# Side-chain preferences of a minibinder against cobalt-precorrin-5B methyltransferase

A methionine on a β-strand, exposing both its greasy side chain and its backbone, marked the centre of the site examined on cobalt-precorrin-5B (C(1))-methyltransferase from *Actinomadura*. Around it lay further nonpolar residues and several arginines. The binder was a helical miniprotein of 66 residues.

Target sequence: MTTEDRTLVMYGGGAREAARRMLPKLPEECFIPIAPERLPDAAGDGIAQVVMVSGMDEQAAFLGGATGLLESVTLDMDCGPALAGRVARAAAVRDVYDLWDAAGKLGPCGRELCRRTAGELERRTAGKAGPVAAQVVLLDATGERMVGMYGRMAR

Starting binder sequence: MLFLFYIFEQESERKDLPGLFEEIIASFFDGTYNEFIEFLEKNIDDQSPKAKRVAKKFIKFLKKKL

Computed backbone of the complex, before any changes:
């Protein structure tokens, strides 16, 4: 048995083809649009690995946050109060992406965002049969490039 | 680790491969160097030449840390 046989991949808007190229050995049945309602039952349904491939908007929404969440990421990665203040005041989540990128902080902040998303995926799969191991990919604005990642493989 | 070979192809022309390798290690908080090496060696023959080249360098990088 391999993780390929027991993997659920949840992709963000416009990211289906990128997710399939990233995981070309997985059958098409493994790939669905992001569907948080599937998570509580994932382990009981035999899923050992969950993967989310998405942009910043979808990860922030999944975590139940907006620019305030991203401000906390910015502070936790020691990016300084000036950048964190600009993040807190950003009009949209995609503006935060550009702020992190321009400051040279997209790497550490993107990884931390993915870490939080992976933790939430694992928390929502926790139960008698879980948790299910999570991996998370953060995509750039085009939906084509990986710019952050975090997670672990099912054992 | 499912994504490692995709990253290697995406970043195959990157000047600072050691920096990339450190970013990968940081992203997989519960991985051991031997787990990375085992995964890479098990899957490397199926990969494109660009991904293979970078993967071989990552394996060497990891072995130096052992």
């Amino acid at each position: 048995m391999t993780t390929e046989d027991r993997t659920l991949v949840m992709y963000g808007g416009g990211a289906r083809e990128a997710a399939r190229r990233m995981l070309p050995k997985l059958p098409e049945e493994c790939f669905i649009p992001i569907a948080p309602e599937r998570l509580p039952d994932a382990a009981g349904d035999g899923i050992a690995q969950v993967v989310m491939v998405s942009g910043m908007d979808e990860q922030a929404a999944f975590l139940g946050g907006a620019t305030g969440l991203l401000e906390s990421v910015t502070l936790d990665m020691d990016c300084g109060p000036a950048l964190a203040g600009r993040v807190a005041r950003a009009a949209a989540v995609r503006d935060v992406y550009d702020l992190w990128d321009a400051a040279g902080k997209l790497g550490p902040c993107g990884r931390e965002l993915c870490r939080r998303t992976a933790g939430e995926l694992e928390r929502r799969t926790a139960g008698k049969a879980g948790p299910v191991a999570a991996q998370v990919v953060l995509l750039d604005a085009t939906g084509e490039r990986m710019v952050g990642m975090y997670g672990r493989m099912a054992r | 680790m499912l994504f490692l070979f995709y990253i290697f192809e995406q970043e195959s022309e990157r000047k600072d491969l050691p920096g990339l390798f450190e970013e990968i290690i940081a992203s997989f908080f519960d991985g051991t160097y031997n787990e990375f090496i085992e995964f890479l060696e098990k899957n490397i023959d199926d990969q494109s030449p660009k991904a293979k080249r970078v993967a071989k360098k990552f394996i060497k990088f990891l072995k130096k840390k052992l």

All structures and outcomes described here were computed, and none was measured at the bench. Each variant was compared with the working design, the best sequence up to that point.

## 1. S27T

Binder S27, in helix 2, lay against target M149 and hydrogen-bonded to the backbones of M149 and G151. Threonine was disfavored by the calculation, and serine stayed. The variant could not be placed reliably on the target, so crowding by the added methyl group remained only a plausible explanation.

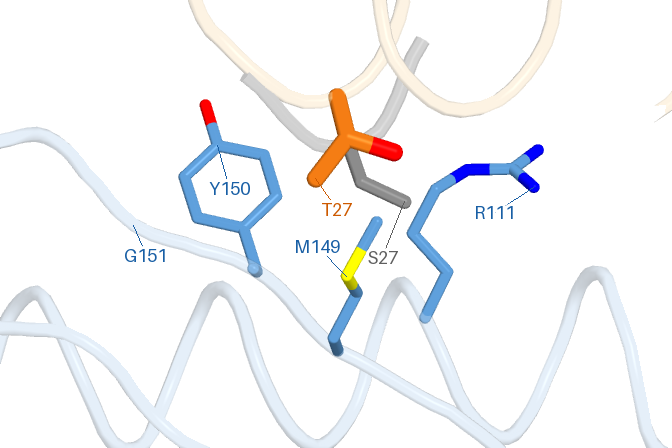
S27T, with the old side chain in gray, the new one in orange, and target R111, M149, Y150 and G151 in blue. Throughout, dashed lines are the polar contacts of just the one model drawn; the text goes by what most predictions agree on, which may be fewer bonds.

## 2. D30E

In the loop after helix 2, binder D30 touched target R152 and formed a salt bridge with R155. Predicted binding was essentially unchanged by glutamate, which was not adopted. E30 paired with R152 and made a backbone hydrogen bond to R155, apparently trading one charged partner for another.

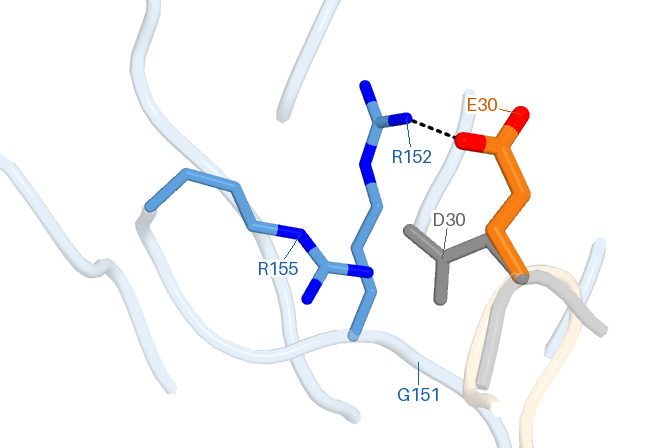
D30E beside target G151, R152 and R155.

## 3. F28Q

Binder F28, in the same loop, rested on target M149 and G151. Glutamine scored far above phenylalanine and entered the working design. Q28 hydrogen-bonded to target Q135. Elsewhere, binder L2 reached target Q49, binder E23 paired with target R111, and binder F29 gained a backbone hydrogen bond to target G151, although S27 lost its bond to M149. The gain may have reflected this wider resettling as much as the new amide.

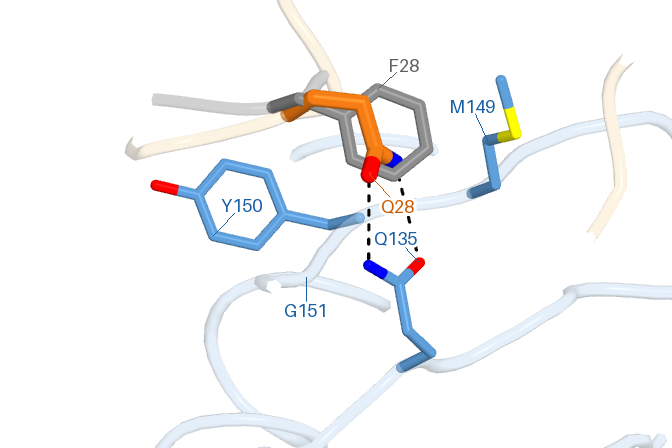
F28Q among target Q135, M149, Y150 and G151.

## 4. F29P

Binder F29 now contacted target Y150 and R152, besides its backbone bond to G151. Proline was predicted to stabilize the complex and was carried forward. P29 kept only the Y150 contact, while neighbouring D30 gained a salt bridge to target R152. Because proline restricts the backbone, it may have held the loop in a shape suited to the target strand.

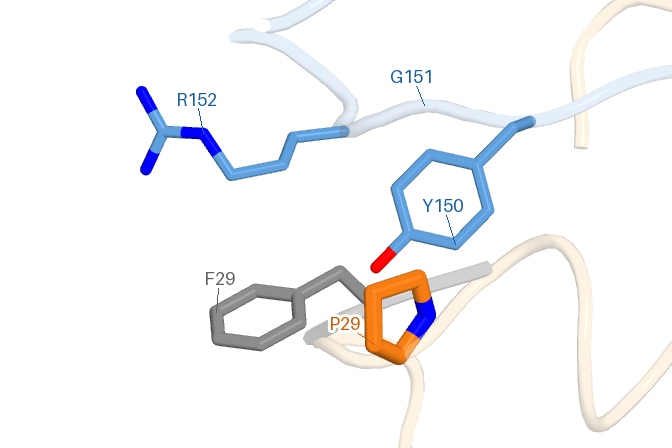
F29P next to target Y150, G151 and R152.

## 5. I7Y

Binder I7, in helix 1, lay against target M146. Tyrosine was predicted to be tolerated without advantage, so isoleucine remained. Y7 reached both M146 and M149, but contacts shifted around the binder's N-terminus, where M1 and L2 left target M153 and found other partners. Gains and losses probably cancelled.

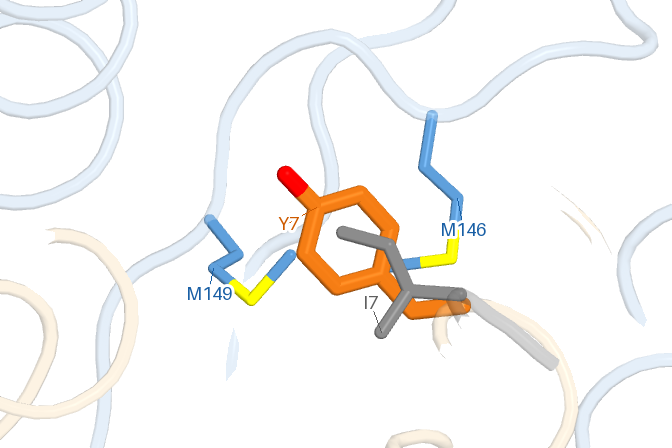
I7Y with target M146 and M149.

## 6. P29I

Binder P29 leaned on target Y150. With isoleucine in its place, predicted binding was reduced, and proline was retained. I29 touched Y150 and R152 and restored the backbone bond to G151, while binder F3 lost target M149. These contacts resembled those of phenylalanine, suggesting that loop restraint mattered more than extra surface.

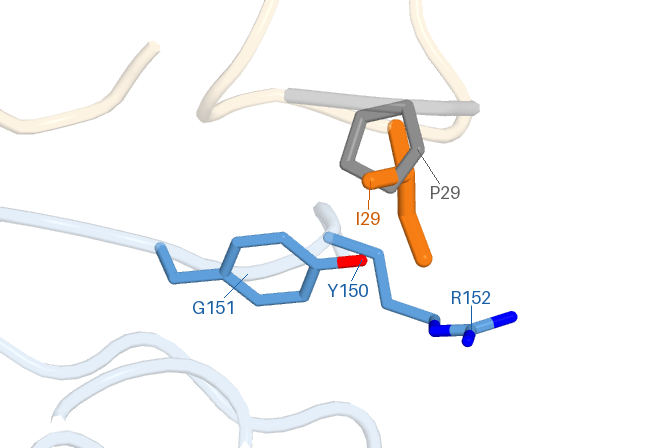
P29I near target Y150, G151 and R152.

## 7. S27K

Binder S27 still sat against target M149, its backbone bonded to that of G151. Lysine was predicted to be severely damaging and was discarded. No dependable arrangement of the complex emerged. As with threonine, a likely inference was that the two backbones approached too closely to admit a larger side chain.

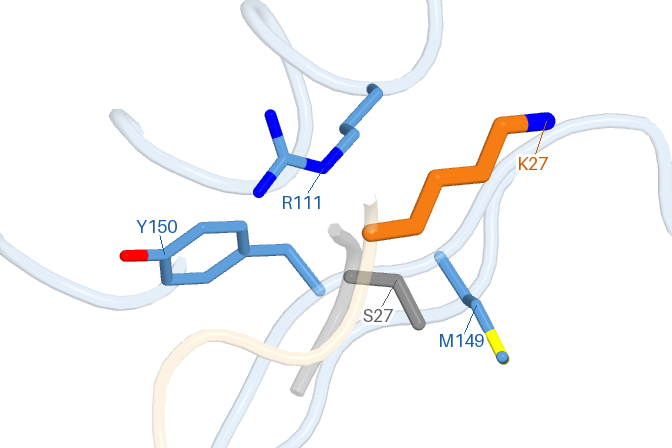
S27K with target R111, M149 and Y150.

## 8. D30E

With Q28 and P29 in place, binder D30 lay against target R152, formed a salt bridge with it, and made a backbone hydrogen bond to R155. Glutamate scored below the working design, which kept aspartate. E30 held no lasting contact with the target, and binder F3 lost target V51 and Q135. The remodelled loop may have been less able to accommodate the extra methylene, showing how a once neutral replacement could depend on its neighbours.

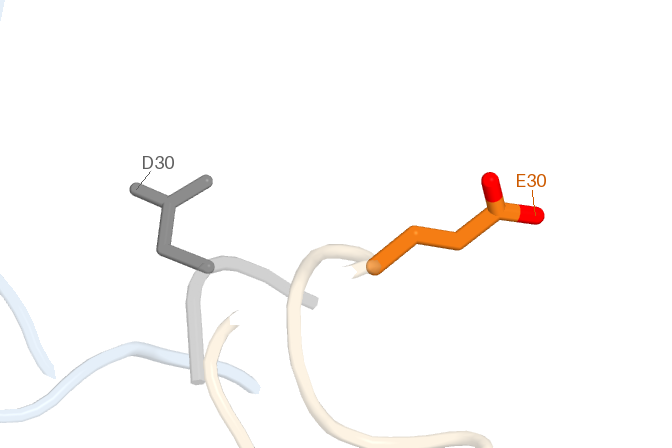
D30E, with the old binder overlaid on the new pose and no target residue near enough to be drawn.

## 9. E35L

From helix 3, binder E35 formed a salt bridge with target R155. Leucine was predicted to destabilize the complex greatly, and glutamate stayed. L35 only grazed target M153, and the binder's first three residues shifted their contacts. Losing the charge pair probably removed a tether between helix 3 and the target's C-terminus.

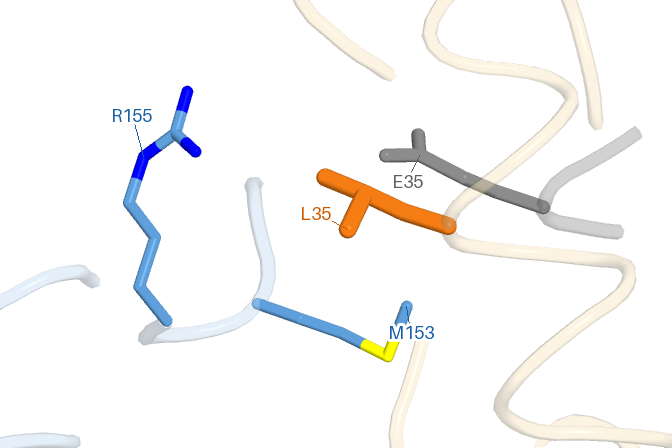
E35L beside target M153 and R155.

## 10. M1Y

The binder's first residue, M1, rested on target M153. The calculation disfavored tyrosine, so methionine was kept. Y1 touched the same target residue, and the contacts did not explain the difference.

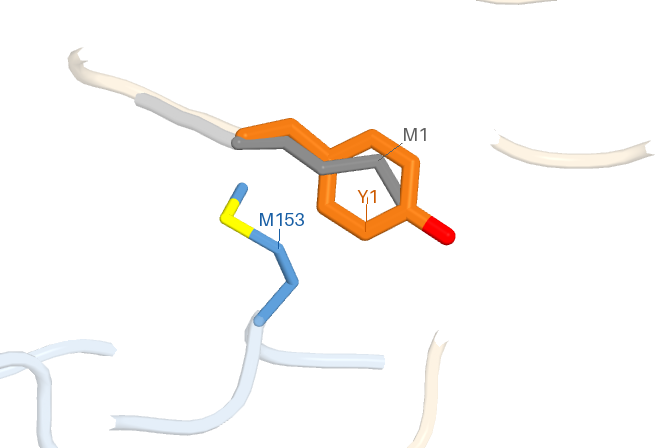
M1Y with target M153.

## 11. D30W

Binder D30 engaged target R152 through its charge and R155 through a backbone hydrogen bond. Tryptophan reduced predicted binding and was set aside. W30 spread over target Y150, G151 and R152 but made neither polar interaction. Aromatic packing seemed a poor substitute for a short acid beside these arginines.

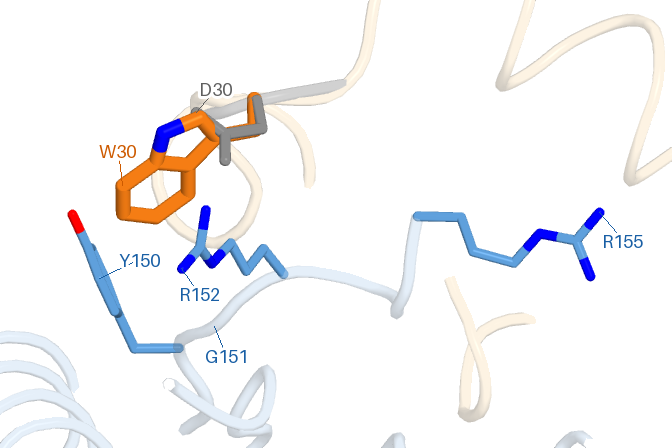
D30W among target Y150, G151, R152 and R155.

## 12. P29M

The ring of binder P29 contacted only target Y150. Methionine scored below proline and was not taken up. M29 added R152 and the backbone bond to G151, while binder F3 again lost target M149. Aromatic, branched and flexible side chains had thus made the same contacts and all trailed proline, strengthening the case for a conformational effect.

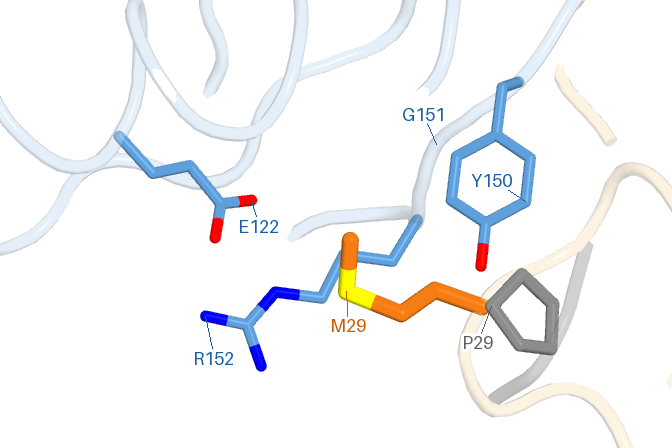
P29M with target E122, Y150, G151 and R152.

## 13. G31V

Binder G31, further along the loop, made only glancing contact with target R155. Valine improved predicted binding and joined the working design. V31 merely brushed M153 and R155, while binder D30 lost its salt bridge to target R152 and binder N43 its hydrogen bond to target K25. The contacts did not account for the gain, though replacing a flexible glycine may have steadied the loop.

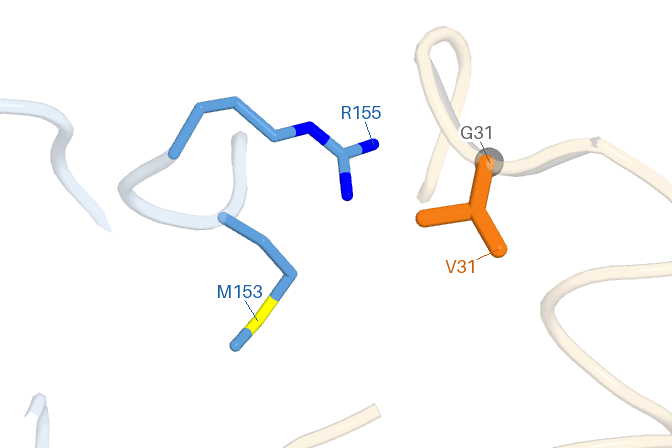
G31V near target M153 and R155.

## 14. Q28F

Binder Q28 hydrogen-bonded to target Q135, and this replacement restored the starting residue. Predicted binding was about unchanged, and glutamine remained. F28 lay against Q135, M149 and G151, and binder S27 regained its bond to the M149 backbone, but binder L2 lost target L23, Q49 and M153. The earlier large advantage of glutamine therefore depended on context, perhaps because P29 and V31 now organized the loop.

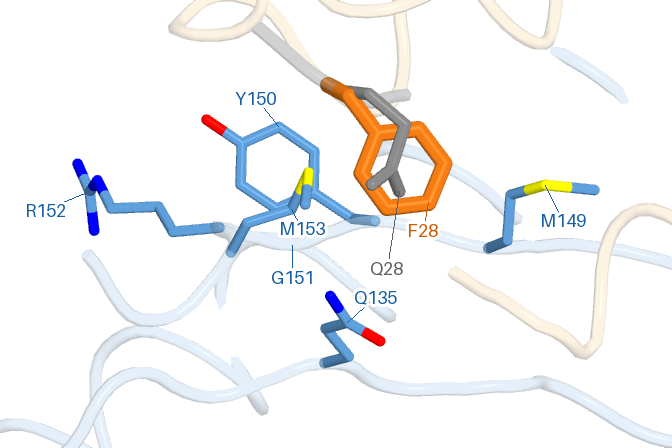
Q28F among target Q135, M149, G151 and M153.

## 15. S27L

Binder S27 continued to touch target M149 and pair with the backbone of G151. Leucine was strongly disfavored by the calculation, leaving serine in place. The modelled complex was too uncertain for contacts to be read. Polar, charged and nonpolar replacements had all scored below serine, pointing to size as their likely shared fault.

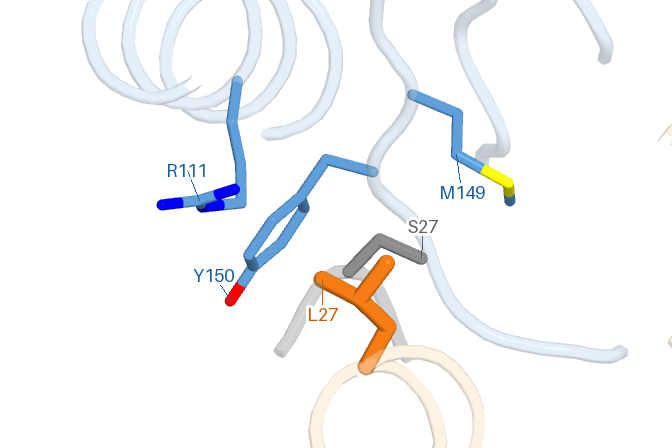
S27L with target R111, M149 and Y150.

## 16. E11Y

Binder E11, in helix 1, formed a salt bridge with target R145. Tyrosine scored about level with the working design and was not adopted. Y11 hydrogen-bonded to the backbone of target M146, while binder Y6 lost its bond to target E144 and binder Q10 its packing against M146. The new bond may have offset these losses.

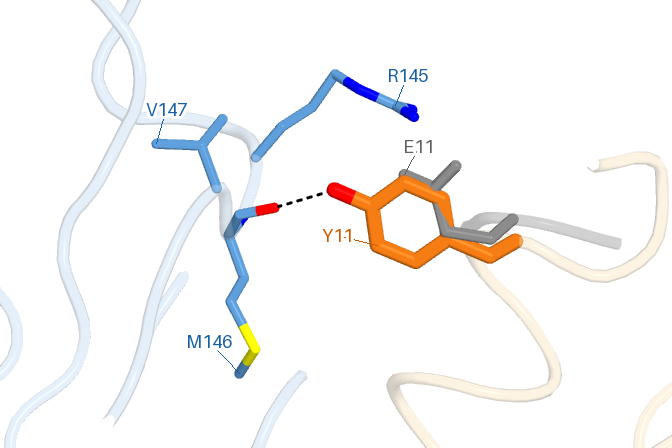
E11Y beside target R145, M146 and V147.

## The resulting design and the target's preferences

The best design overall was F28Q/F29P/G31V, which scored far above the start and had a confidently predicted interface.

Final binder sequence: MLFLFYIFEQESERKDLPGLFEEIIASQPDVTYNEFIEFLEKNIDDQSPKAKRVAKKFIKFLKKKL

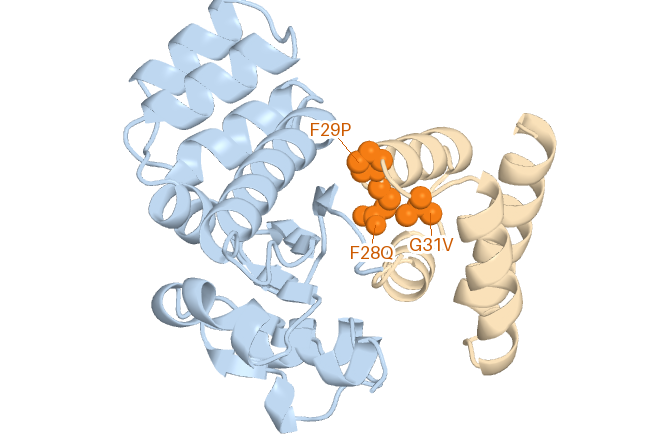
The final complex, with the target in pale blue, the binder in pale orange, and side chains differing from the start as orange spheres.

In the modelled complex, binder L2, F3, Y6, I7 and I24 covered a nonpolar patch that included target M22, L23, V51, V137, M146 and M149. Of these positions only 7 was varied, and it tolerated tyrosine, as did nearby position 11. At position 1, the predictions favored methionine over tyrosine.

Along the target strand from M149 to G151, the predictions favored a small serine at binder position 27, proline at 29 and valine over glycine at 31. Glutamine at 28 suited target Q135, although phenylalanine matched it in the final loop. Beside target R152 and R155 they favored acids, namely a short aspartate at binder position 30 and glutamate at 35. They argued against enlarging S27, replacing either acid with a nonpolar residue, or giving up P29 for the sake of additional contacts.